Mutations in a nanobody directed at a Rhodobacterales copper transport protein

The target was a copper transport protein from Rhodobacterales, possibly a single domain of it. The site was a patch of strands and adjoining loops, rich in glutamate with some hydrophobic side chains among them.

Target sequence: MKYLIATLATALSLSAAPAIAHGMLSGSEPTDGEVLTEAPEAVLLEFSEDLEPALSKVTVTDSTGAPVETAAPVTDEGANTLRLDLPEIAPGTYKVDWSVTSVDTHSTSGSYSFTLN

Starting nanobody, 124 residues: QVQLVESGGGLVQAGDSLTLSCAASGRTDSLYGMGWFRQHPGKEREFVASIQLTTRIKYYADSVKGRFTISRDDVKNMVYLQMNSLKPEDTAVYYCAAGTRILGLRGQDDYDYWGQGTQVTVSS

Residues are numbered sequentially along each chain, not by an antibody scheme. The nanobody engaged mainly through CDR2 and CDR3, over a strand surface that included target E29, L44 and R83. Every structure and binding outcome here was predicted, and none was measured. Each mutant was compared with the parent sequence, meaning the best design up to that point.

L103T altered a CDR3 leucine that lay against target G27, S28, E29 and E46. The mutant was a much poorer predicted binder, and no reliable complex emerged. Threonine is shorter and more polar, and probably could not cover this stretch of strand.

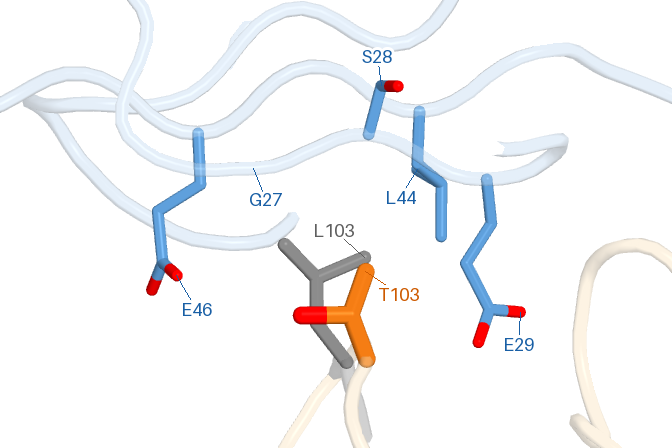
L103T overlaid on the parent's pose near target G27, S28, E29, L44 and E46, with the old side chain gray, the new one orange and target residues blue. The close-ups each come from a single predicted structure, whose polar contacts are dashed; a bond that most other predictions lack is treated as absent in the text.

R56K exchanged positive residues in CDR2, where the arginine rested on target E41. It was predicted to be helpful and entered the parent sequence. Lysine kept the same contact, so the contacts did not explain the gain.

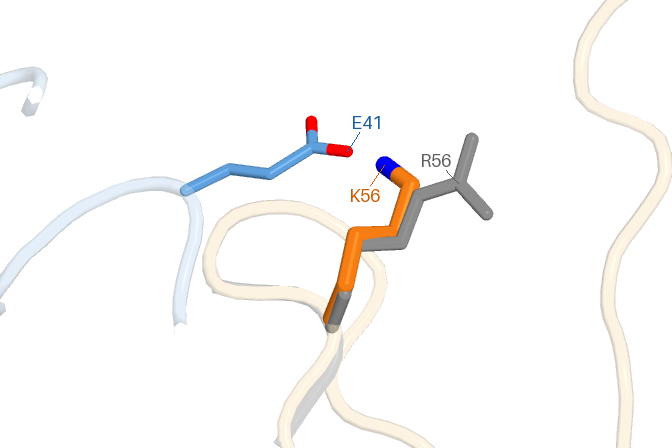
R56K beside target E41.

Q52R replaced a CDR2 glutamine that touched target E29. The result was a large predicted loss, with no dependable pose. Although arginine complements glutamate in charge, it may have been too long for this space.

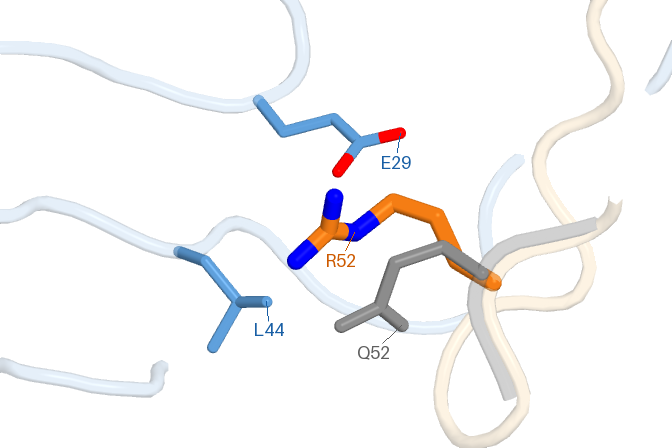
Q52R overlaid on the parent's pose near target E29 and L44.

T54I changed a CDR2 threonine that leaned on target R83. It was predicted to be neutral and was not kept. Isoleucine retained R83 and reached target L44, while nanobody Y32 gained contact with target D76 and a hydrogen bond to the E77 backbone. These additions brought no evident advantage.

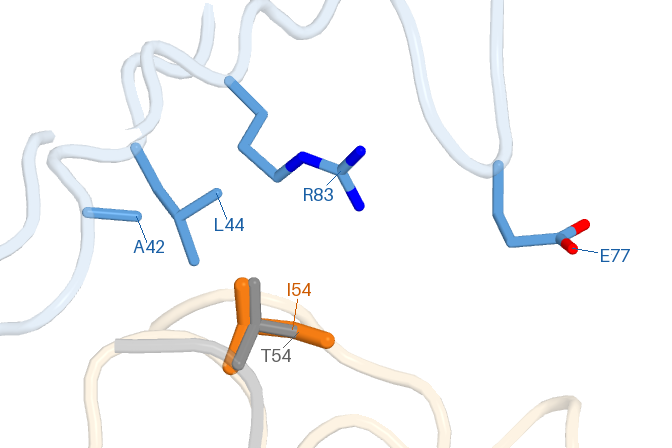
T54I among target A42, L44, E77 and R83.

K56N/I102Q/L103K changed the lysine on target E41, a CDR3 isoleucine that grazed target E29, L44, E46, E77 and T81, and the leucine over target G27 to E29 and E46. Together they were predicted to be strongly deleterious. The complex could not be placed with confidence. Losing L103 was a plausible cause, given L103T, but the mutations were not separated.

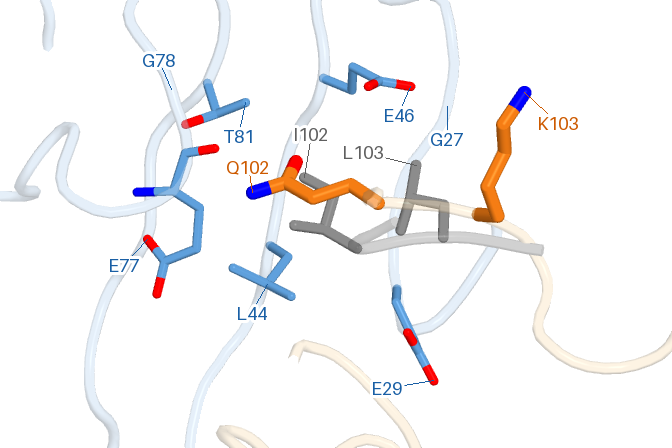
L103K and I102Q overlaid on the parent's pose near target G27, E29, L44, E46, E77 and T81.

T54W put tryptophan in place of the threonine against target R83. This was predicted to be very harmful. The ring still touched R83, so the contacts gave no clear reason. Since isoleucine had been tolerated, bulk seemed a likelier problem than hydrophobicity.

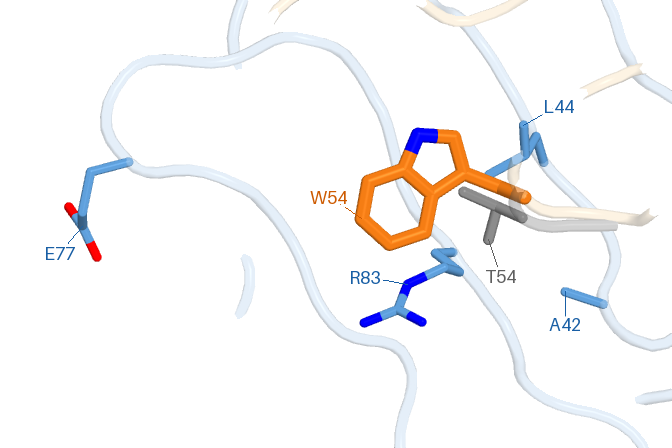
T54W among target A42, L44, E77 and R83.

K56Y/I102L/R106Y altered the lysine on target E41, the loosely seated I102, and a CDR3 arginine that brushed target E34. A large predicted loss followed, and the pose was uncertain. Removing two positive charges facing an acidic surface may have hurt, though the reshaped side chain at 102 could also have contributed.

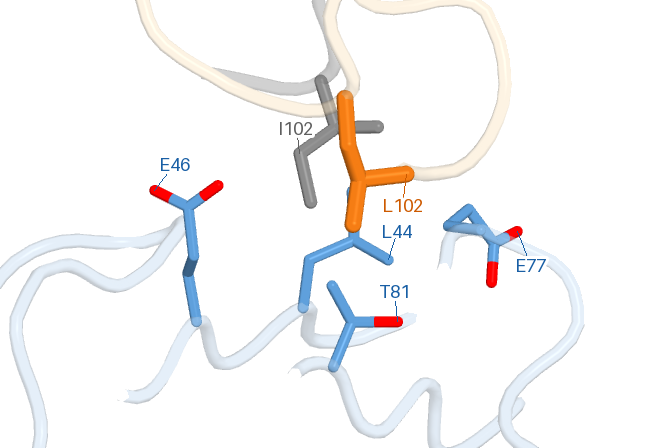
I102L overlaid on the parent's pose near target L44, E46, E77 and T81.

L105F replaced a CDR3 leucine in faint contact with target E29. The mutant was a better predicted binder and became the parent sequence. Phenylalanine made no consistent target contact, but nanobody L103 now reached target L44. The benefit may have been indirect, with the ring settling the loop.

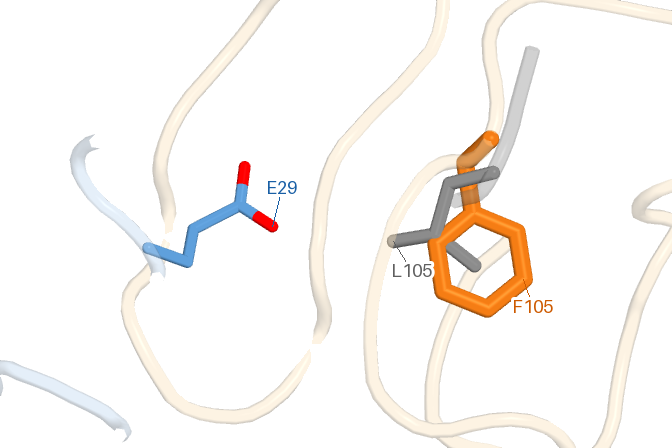
L105F near target E29.

Y32W enlarged a CDR1 tyrosine that rested on target E77. It was predicted to be harmful. Tryptophan touched target L44, D76 and E77, and nanobody T55 gained L44, but nanobody Y59 and I102 lost their packing on target E34 and E46, respectively. The larger ring may have shifted the nanobody at the expense of other contacts.

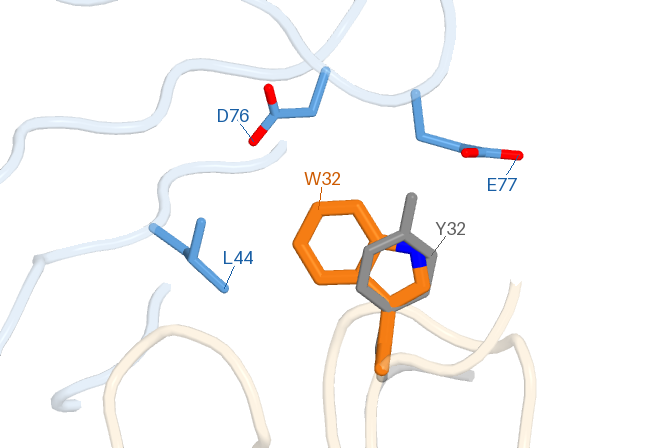
Y32W beside target L44, D76 and E77.

Y32H/T54I/G104H changed the tyrosine on target E77, the threonine on target R83, and a CDR3 glycine that skimmed target E29. The combination gave a predicted gain, and all three were carried forward. I54 lay against target L44 and R83, whereas H32 only grazed E77, and H104 only G27 and E29. Nanobody Y59 lost its packing on E29, and nanobody R106 lost a salt bridge to target E34. T54I alone had been neutral in an earlier parent, and neither histidine was tested singly, so the source of the gain remained unresolved.

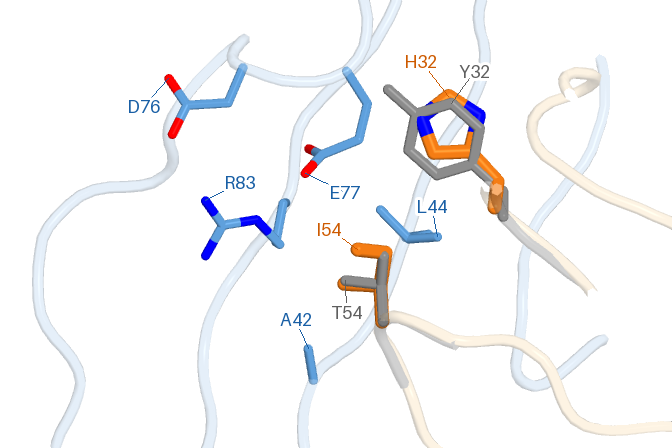
T54I and Y32H among target A42, L44, D76, E77 and R83.

I102V shortened the isoleucine, which by then sat against target E77 and T81. It was predicted to be harmless but no better, and I102 stayed. Valine kept T81 and gave up E77, which nanobody H32 now met more closely, perhaps in compensation.

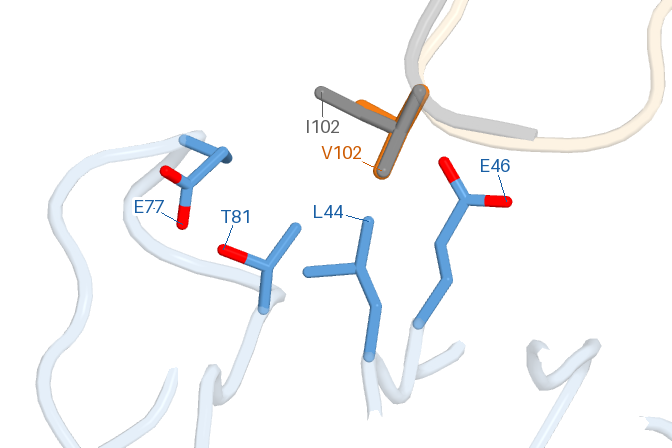
I102V near target L44, E46, E77 and T81.

T55W replaced a CDR2 threonine that packed against target A42 and L44 and formed a backbone-to-backbone hydrogen bond with target E41. The mutant was a far poorer predicted binder, without a credible pose. That hydrogen bond requires the chains to lie close, probably leaving no room for tryptophan.

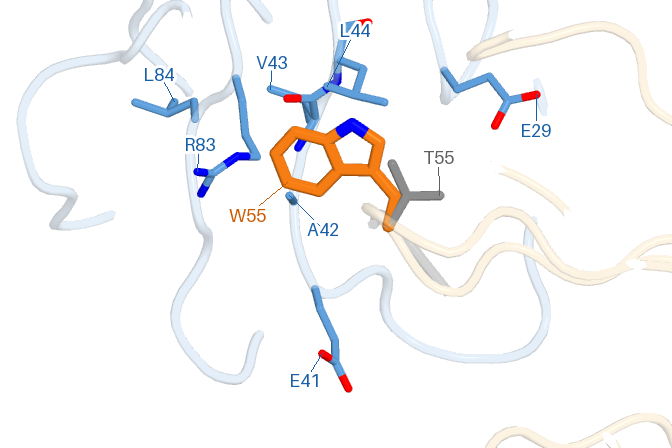
T55W overlaid on the parent's pose near target E29, E41, A42, L44 and R83.

L103E introduced an acid where leucine covered target G27, S28, E29, L44 and E46. It was predicted to be severely deleterious. The glutamate made only glancing contact with E29, and nanobody Q52 and I102 lost target E29 and E77, respectively. Charge repulsion was likely, but the losses with threonine and the lysine-containing mutant suggested a broader need for nonpolar packing.

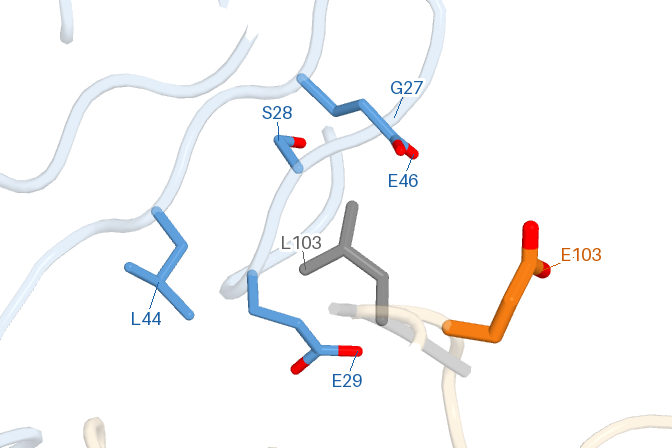
L103E among target G27, S28, E29, L44 and E46.

I54N/H104Y/R106N changed the isoleucine on target L44 and R83, the histidine lightly touching target G27 and E29, and an arginine with no persistent target contact. The set was predicted to be very harmful, and no trustworthy complex formed. Lost packing at 54, crowding at 104 and reduced positive charge were all possible causes.

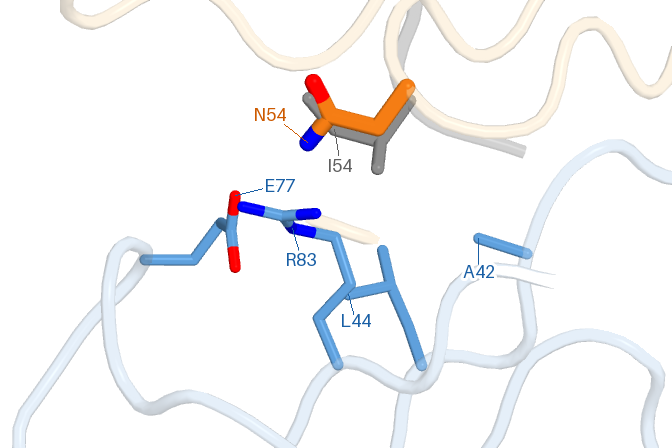
I54N overlaid on the parent's pose near target A42, L44, E77 and R83.

Y59L replaced a CDR2 tyrosine that packed against target E34 and hydrogen-bonded to it. The mutation was predicted to be neutral and was left out. Leucine hardly reached E34, suggesting that the hydrogen bond contributed little.

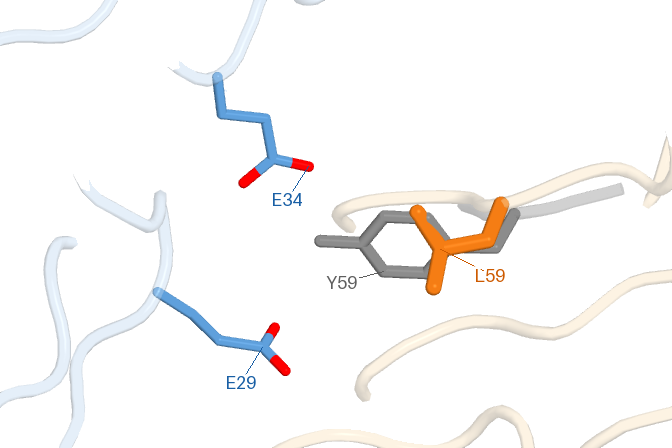
Y59L near target E29 and E34.

I57L/Y59L/I102H altered a CDR2 isoleucine seated among target E29, P30, L36 and P40, the tyrosine on target E34, and the isoleucine on target E77 and T81. The outcome was a large predicted loss. L57 kept its contacts except E29, and L59 grazed E34 and L36. H102 traded its packing for hydrogen bonds to target E46 and the E77 backbone. Because Y59L alone was neutral, disturbed packing at 57 or 102 was the likelier cause.

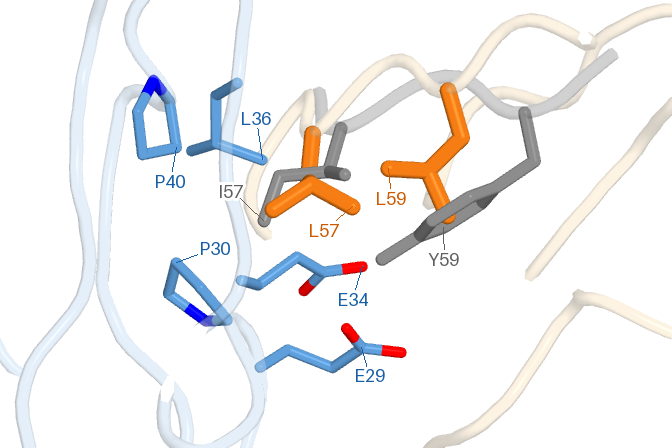
I57L and Y59L among target E29, P30, E34, L36 and P40.

The best design carried Y32H/T54I/R56K/G104H/L105F. It was a far better predicted binder than the starting nanobody, with a confidently modelled interface.

Final sequence: QVQLVESGGGLVQAGDSLTLSCAASGRTDSLHGMGWFRQHPGKEREFVASIQLITKIKYYADSVKGRFTISRDDVKNMVYLQMNSLKPEDTAVYYCAAGTRILHFRGQDDYDYWGQGTQVTVSS

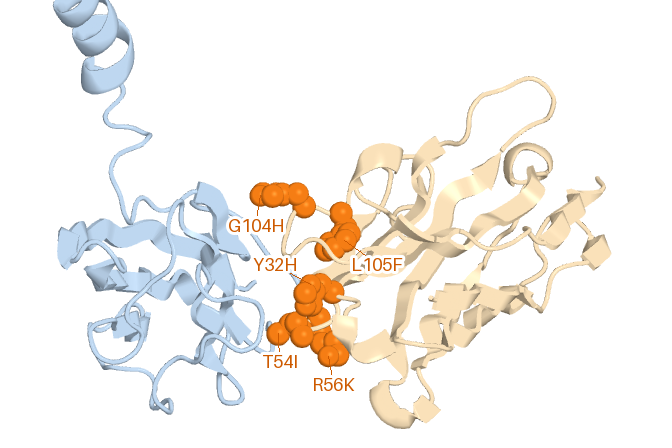
The whole final complex, with the target pale blue, the nanobody pale orange and side chains that differ from the start as orange spheres.

Despite the target's acidity, the predictions favored closely fitted, largely nonpolar packing. In CDR3, they favored leucine at 103 over target G27 to E29, L44 and E46, and isoleucine or valine at 102 against target T81. In CDR2, they favored compact T55, with its backbone bond to target E41, threonine or isoleucine at 54 by target R83, and glutamine over arginine at 52. I57 rested among target P30, L36 and P40, though it was never changed alone.

Positive charge appeared to suit the acidic loops, with nanobody K56 on target E41 and the untested K58 in a salt bridge with target E38. Position 59 accepted tyrosine or leucine. The predictions also favored phenylalanine at 105, and H32, I54 and H104 as a group. They disfavored tryptophan at 32, 54 or 55 and polar or charged residues at 103, and extra contacts or hydrogen bonds did not by themselves make a better predicted binder.